Side-chain changes in a minibinder against a Pseudomonas DUF3077 protein

The site on this Pseudomonas DUF3077 domain-containing protein posed a problem of mixed chemistry. Its largely helical surface set leucine, valine, isoleucine and methionine among charged and polar residues, so a binder had to cover nonpolar patches without burying unpaired polar groups. The starting design, an 87-residue minibinder, met the site with two helices. All complexes described here were modeled, and all binding outcomes were predicted from them, not measured.

Target sequence: MNSQNTELGVTPLLTNSSEFHFVGERPFFTVLAGIPVADALREASCFLAAGEAILTKALDGGLSVDEVFGIKLLMATAKALVDSSTAPIQFGNRQGGAK

Starting binder and initial lead: PDLEFEDMIEQLAEAIEILSQLIRAIRSFLEEIEDDEEGGDGREIFEMLAEFETQATEVLDFLLELFAKIAEFGTDFDDDDDDDDDD

Predicted complex (target, then binder):
């Protein structure tokens, strides 16, 4: 039932888990449940900013296949952080987890 | 408190802005590669970036939809007058 053992009366909205970076049908990564949604969204912004910075710098020096892969992974991570936050925002989840 | 929703909206708006900038950078690269395209690696990079641009655009649409939903929560109750206090 409760994934969290402590309720302090004021708890933030918390993420659900969100799997990403699939190889075949297996995810290599997951966003953990129970992270404050505001923090998850802040991190999503940071990952997108990193991707934009790498691509912008590559305008001067060129872009490799490995760099495209890295930027795609940064964006997939940001999307997963947002995905983990959607239902908690809509339904007010402050327990962290599948409810 | 109510600062939680303001923080979430701010972070989501920032993510939307940054992703828009990323999409513009992708499109600039796609145009440059098309102009200088020779055989070899240029074509592979072009195909990867074109797929990436599509994926990034879909994520942007998703973020905009989520942002609109959060804004509806704020406007359903919030001040249609002026002062926005925390109660």
């Amino acid at each position: 039932m409760n994934s969290q053992n402590t309720e302090l009366g004021v708890t933030p909205l918390l993420t659900n888990s969100s799997e990403f970076h699939f190889v075949g049908e297996r995810p290599f990564f997951t966003v953990l449940a129970g992270i404050p949604v505001a923090d998850a969204l802040r991190e999503a912004s940071c990952f997108l900013a990193a991707g934009e910075a790498i691509l912008t710098k590559a305008l001067d020096g060129g872009l490799s296949v490995d760099e495209v892969f890295g930027i795609k992974l940064l964006m997939a991570t940001a999307k997963a952080l947002v995905d983990s936050s959607t239902a908690p925002i809509q339904f007010g989840n402050r327990q962290g987890g599948a409810k | 408190p109510d600062l939680e929703f303001e923080d979430m909206i701010e972070q989501l708006a920032e993510a939307i802005e940054i992703l828009s900038q990323l999409i513009r950078a992708i499109r600039s690269f796609l145009e440059e590669i098309e102009d200088d395209e020779e055989g070899g690696d240029g074509r592979e990079i072009f195909e990867m970036l074109a797929e990436f641009e599509t994926q990034a655009t879909e994520v942007l649409d998703f973020l905009l939809e989520l942002f609109a939903k959060i804004a509806e929560f704020g406007t359903d109750f919030d001040d249609d007058d002026d002062d926005d206090d925390d109660d």

L22I rendered the binder less potent in its predicted binding to the target. The leucine, in the binder's first helix, had rested against target E52 and L55, whereas the mutant could not be placed reliably. Isoleucine branches closer to the backbone and may have fitted poorly in this particular sequence.

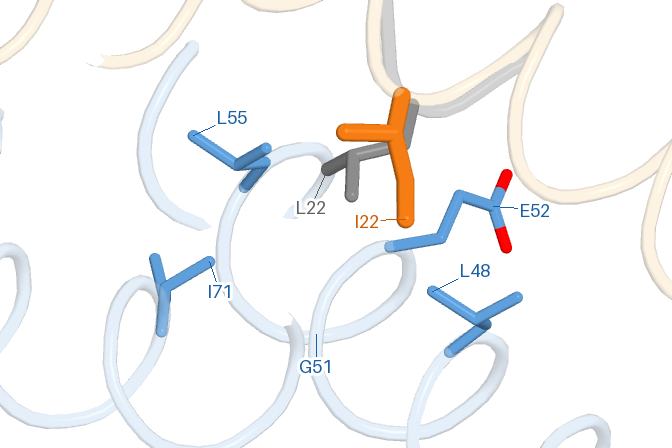
Binder L22I near target L48, E52 and L55, with the old side chain gray, the new one orange and target residues blue. The close-ups each come from a single predicted structure, whose polar contacts are dashed; the text goes by what most predictions agree on, which may be fewer bonds.

Carrying L22Y+E32D, the design was predicted to bind more weakly than the current lead. Binder L22 had contacted target E52 and L55, while E32, further along the helix, had only grazed target L59. The new pose was uncertain. Crowding by the tyrosine ring was plausible, but could not be separated from the shortening of the acid.

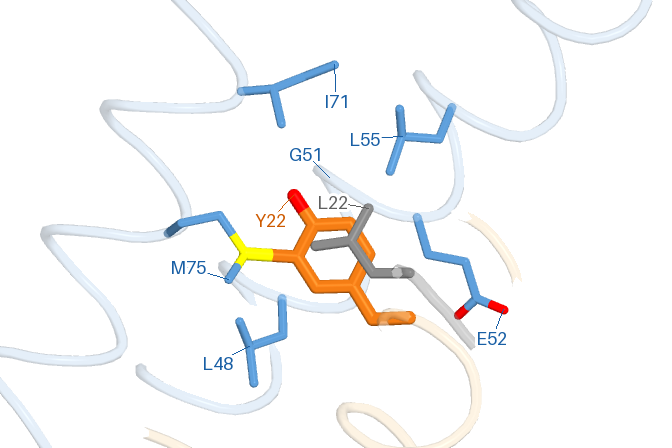
Binder L22Y near target L48, E52, L55 and M75.

Taken on its own, F29L appeared to disfavor binding in the model. Binder F29, late in the first helix, had lain against target L55, A58, L59 and L63. No dependable pose emerged with leucine, suggesting that this nonpolar cluster needed the broader ring.

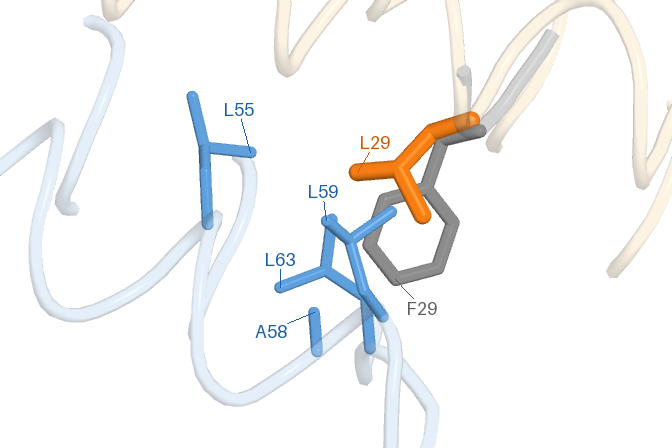
Binder F29L near target L55, A58, L59 and L63.

F62T made the binder far more potent by prediction, and this design became the current lead. Both side chains at this second-helix position touched target V82. Elsewhere, binder M8 lost contact with target L41 and I89, and binder Q11 lost a backbone hydrogen bond to target S45. These contacts did not explain the gain, although the smaller threonine may have relieved crowding.

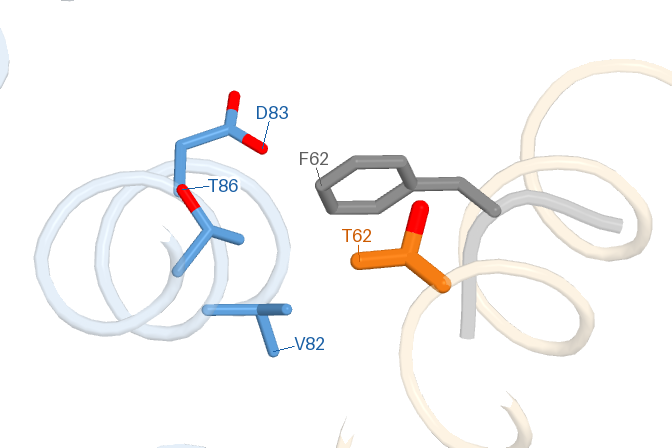
Binder F62T near target V82, D83 and T86.

With M8Q+L66H, the design was expected to be a far weaker binder than the current lead. Binder M8, in the first helix, had contacted target L13, V37 and A38, and binder L66, in the second, had met target T86 and I89. The mutant had no reliable placement. Both mutations put polar groups at mostly nonpolar contacts, and either could have been responsible.

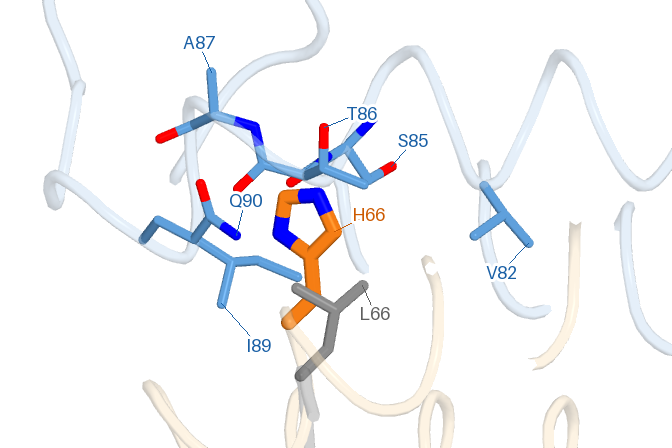
Binder L66H, laid onto the earlier design's pose, near target T86, I89 and Q90.

Taken together, E4K+A15L appeared to disfavor predicted binding strongly. Near the start of the first helix, binder E4 had touched target P12, hydrogen-bonded to the backbone of target L13 and formed a salt bridge with target R94. Lysine merely brushed P12. At binder position 15, leucine lost alanine's backbone hydrogen bond to target S45 and pressed against target L41, A44, S45 and L48. The added packing apparently either failed to offset the lost polar bonds or was itself a burden.

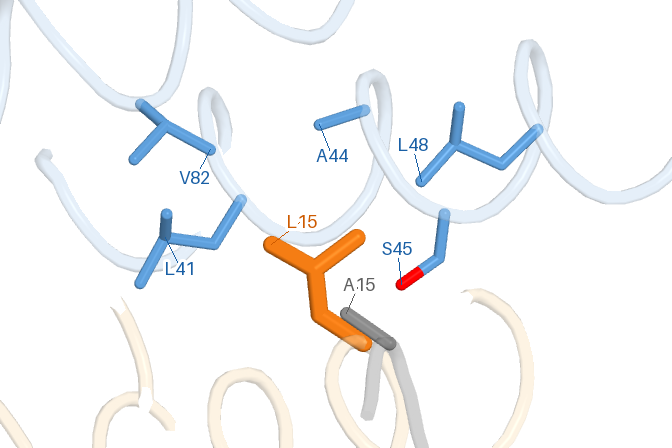
Binder A15L near target L41, A44, S45 and L48.

E4R lowered the binder's predicted potency. Arginine still touched target P12 but lost the bonds to target L13 and R94, and binder D7 now lay near the like-charged target D39. The charge reversal probably removed a useful attraction to R94.

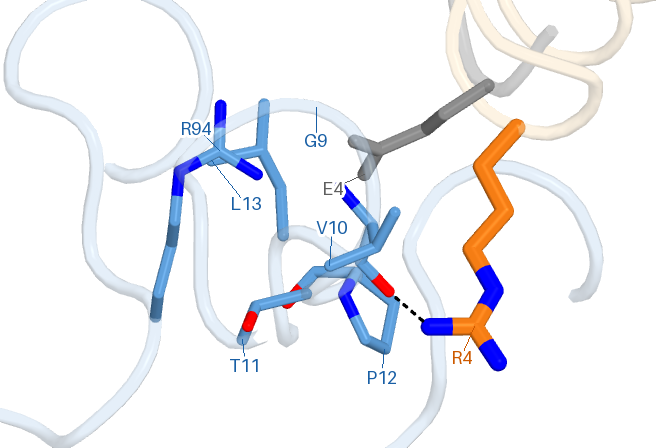
Binder E4R near target P12, L13 and R94.

Carrying E4I, the design was computed to bind more weakly than the current lead. Isoleucine likewise kept the contact with target P12 and lost both polar bonds, while binder M8 parted from target A38. Since a neutral replacement also fell short, the carboxylate itself seemed to matter.

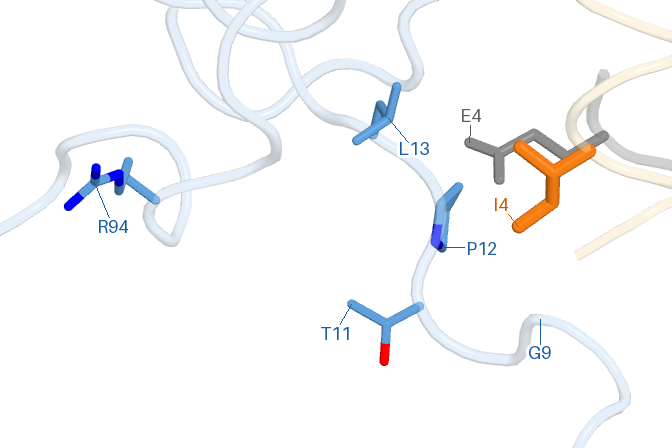
Binder E4I near target P12, L13 and R94.

As a pair, I18L+I45Y appeared highly unfavorable to modeled binding. Binder I18, midway along the first helix, had met target S45, L48 and A49, and binder I45, in the second, had nestled against target L63, S64, V65 and V68. The mutant's pose was unresolved. Tyrosine may have been too bulky for the latter patch, but it was not tested alone.

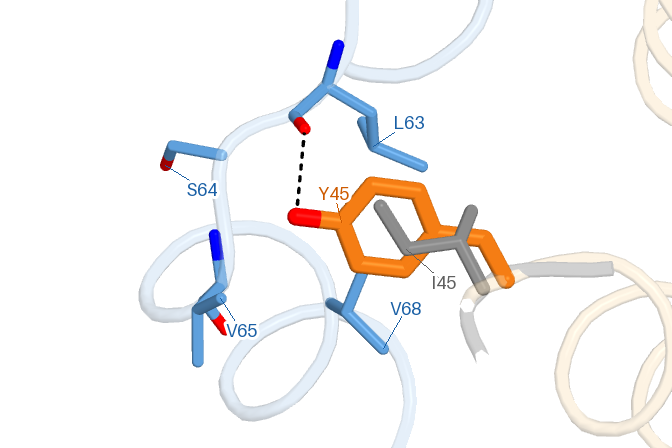
Binder I45Y near target L63, S64, V65 and V68.

F29L+K69N left the binder far less potent by prediction. It removed the ring that had covered target L55, A58, L59 and L63 and shortened a second-helix side chain that had reached target Q90. No trustworthy pose was found. The earlier result for F29L implicated the ring, while the share due to K69N remained unknown.

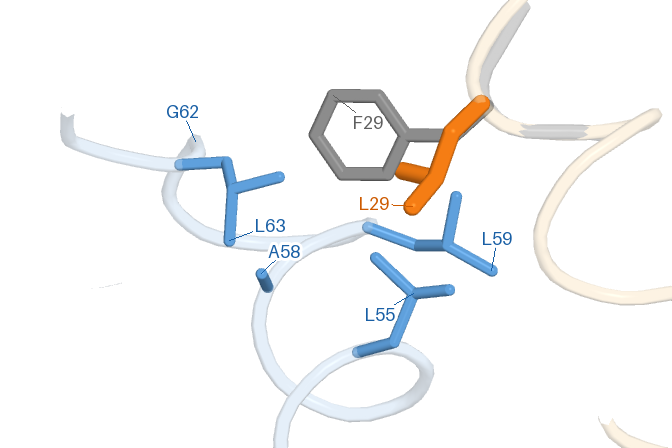
Binder F29L, laid onto the earlier design's pose, near target L55, A58, L59 and L63.

Bearing Q11L+E32M, the design was predicted to bind far more weakly than the current lead. In the first helix, leucine kept glutamine's contacts with target L41 and R42 and added A38, while methionine skimmed target L59 where glutamate had made no lasting contact. Binder D7 lost its contact with target A38, and binder A15 its backbone hydrogen bond to target S45. The extra nonpolar surface may have unsettled these neighbors, though neither mutation was isolated.

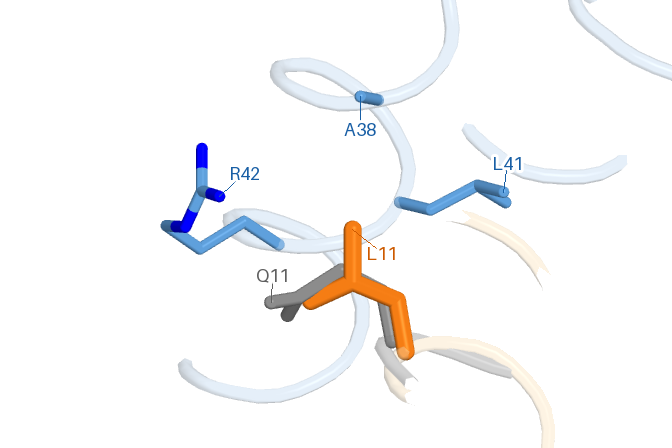
Binder Q11L near target A38, L41 and R42.

By itself, A15R appeared to disfavor binding sharply in the model. Where alanine had offered a backbone hydrogen bond to target S45, arginine hydrogen-bonded to S45, lay along target S45, L48 and A49, and formed a salt bridge with target E52. The binder shifted, however, and its E4 left target P12, L13 and R94 to pair with target R42. As with leucine, a large side chain here seemed to cost more than its new contacts returned.

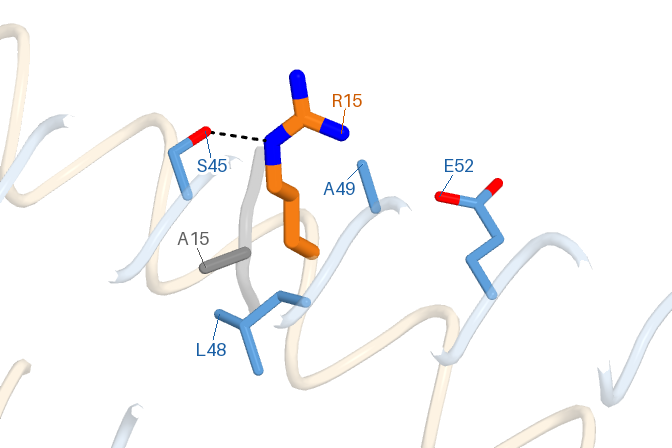
Binder A15R near target S45, L48, A49 and E52, with the old binder laid onto the new pose.

A25L rendered the binder more potent by prediction and joined F62T in the current lead. This first-helix alanine had touched only target L55, whereas leucine also reached target E52 and L59. Binder Q11 regained its backbone hydrogen bond to target S45, although binder I26 lost contact with target L55. The longer side chain probably filled unused space beside the two target leucines.

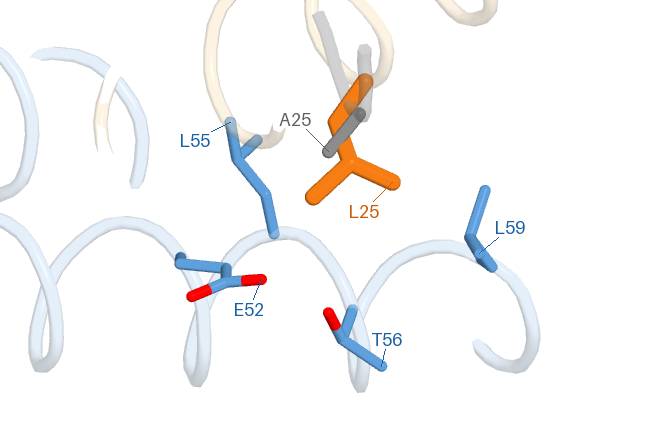
Binder A25L near target E52, L55, T56 and L59.

Carrying D80K, the design was expected to bind about as well as the current lead, which was retained. Neither residue at this position in the binder's acidic tail contacted the target consistently, which probably explained why reversing the charge mattered little.

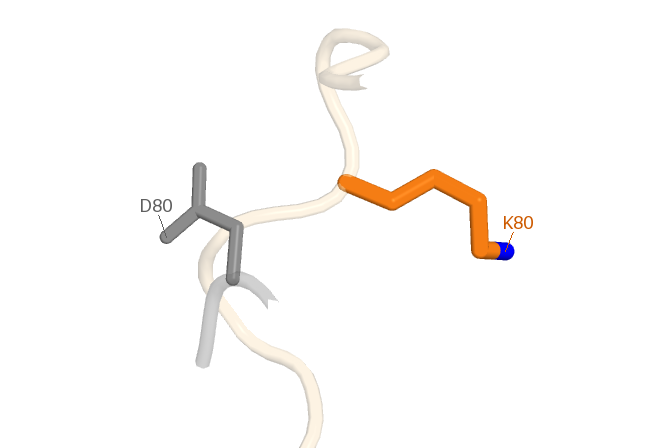
Binder D80K, with the old binder laid onto the new pose and no target residue close enough to draw.

In combination, P1S+L22I appeared to favor predicted binding, and both mutations were carried forward. The binder's N-terminal serine just reached target R94, where proline had made no stable contact. Binder I22 kept leucine's contacts with target L48, E52 and L55, and binder L25 lost contact with target E52. These small changes did not explain the gain. Since L22I had been unfavorable in the starting design, either P1S or the background of F62T and A25L may have made the difference.

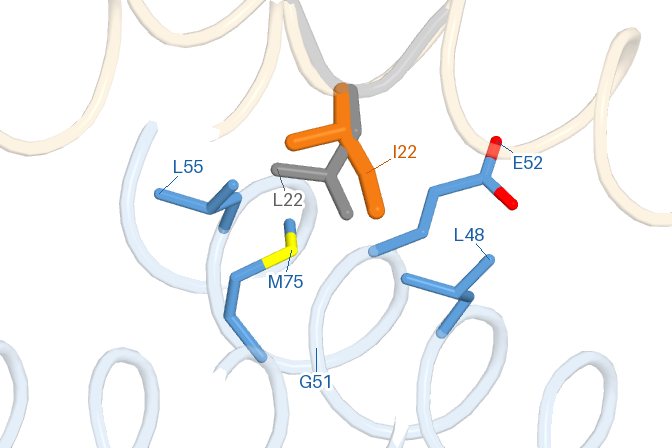
Binder L22I near target L48, E52, L55 and M75.

Q11S+F52I raised the binder's predicted potency, and this design became the current lead. Serine kept the contact with target L41 but gave up target R42 and the backbone hydrogen bond to target S45. In the second helix, isoleucine met target I71, K72 and M75, as phenylalanine had. Binder A15, I26 and I45 gained packing against target S45, L55 and V68, respectively. Smaller side chains may have let the helices settle more snugly, but neither mutation could be credited alone.

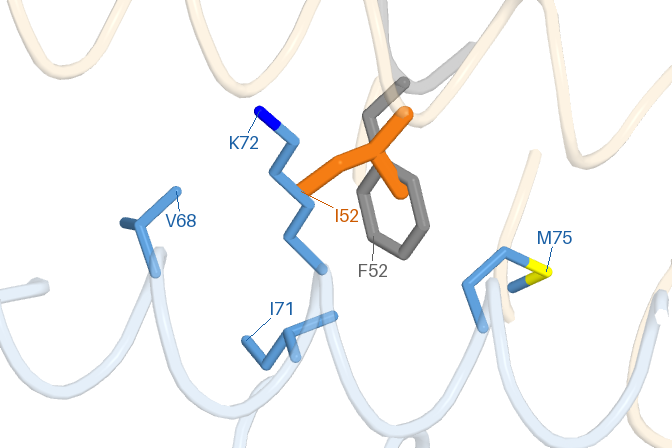
Binder F52I near target V68, I71, K72 and M75.

With D81E, predicted binding was essentially that of the current lead, and the mutation was not kept. It lengthened a side chain in the binder's tail without changing its charge, and neither version engaged the target steadily.

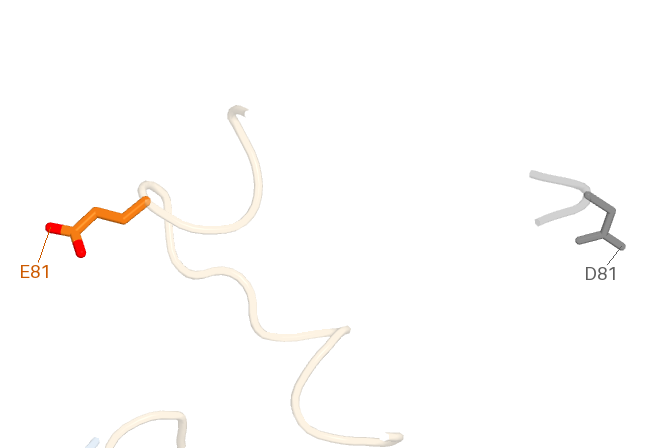
Binder D81E, with the old binder laid onto the new pose and no target residue close enough to draw.

Taken on its own, I18L appeared binding-neutral in the model and was not adopted. Both isomers contacted target L48, A49 and E52, while neighboring contacts were traded, with binder M48, for example, exchanging target F69 for V65. This tolerance pointed to I45Y as the likelier liability in I18L+I45Y, although the background had since changed.

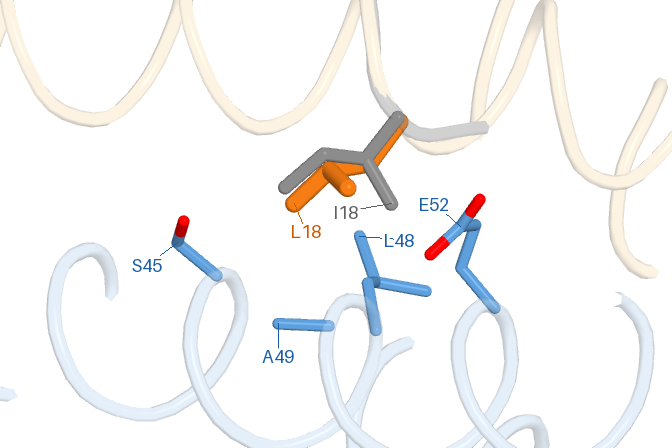
Binder I18L near target S45, L48, A49 and E52.

The best design overall carried P1S+Q11S+L22I+A25L+F52I+F62T. It had a confidently modeled interface and was predicted to bind far better than the starting binder.

Final sequence: SDLEFEDMIESLAEAIEILSQIIRLIRSFLEEIEDDEEGGDGREIFEMLAEIETQATEVLDTLLELFAKIAEFGTDFDDDDDDDDDD

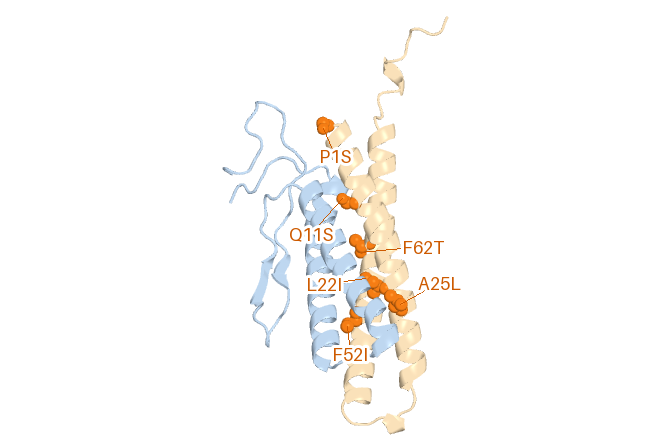
The final complex, with the target pale blue, the binder pale orange and side chains that differ from the start as orange spheres.

The predictions favored a largely nonpolar two-helix face with a polar anchor, binder E4, whose carboxylate suited target R94 and the nearby L13 backbone. Along the binder's first helix, they favored a small alanine at 15 opposite target S45, either isoleucine or leucine at 18, and an aliphatic residue at 22, where the better isomer remained unsettled. Leucine at 25 and phenylalanine at 29 covered the patch around target L55 and L59. On the binder's second helix, threonine was strongly preferred to phenylalanine at 62, opposite target V82. Evidence from paired mutations, and therefore less certain, supported nonpolar binder residues M8, I45, I52 and L66 and a small S11. The changes to avoid, by these predictions, were removing the binder's acid at 4, adding bulk at 15 and losing the ring at 29, and possibly placing tyrosine at 22 or 45 or polar groups at 8 and 66.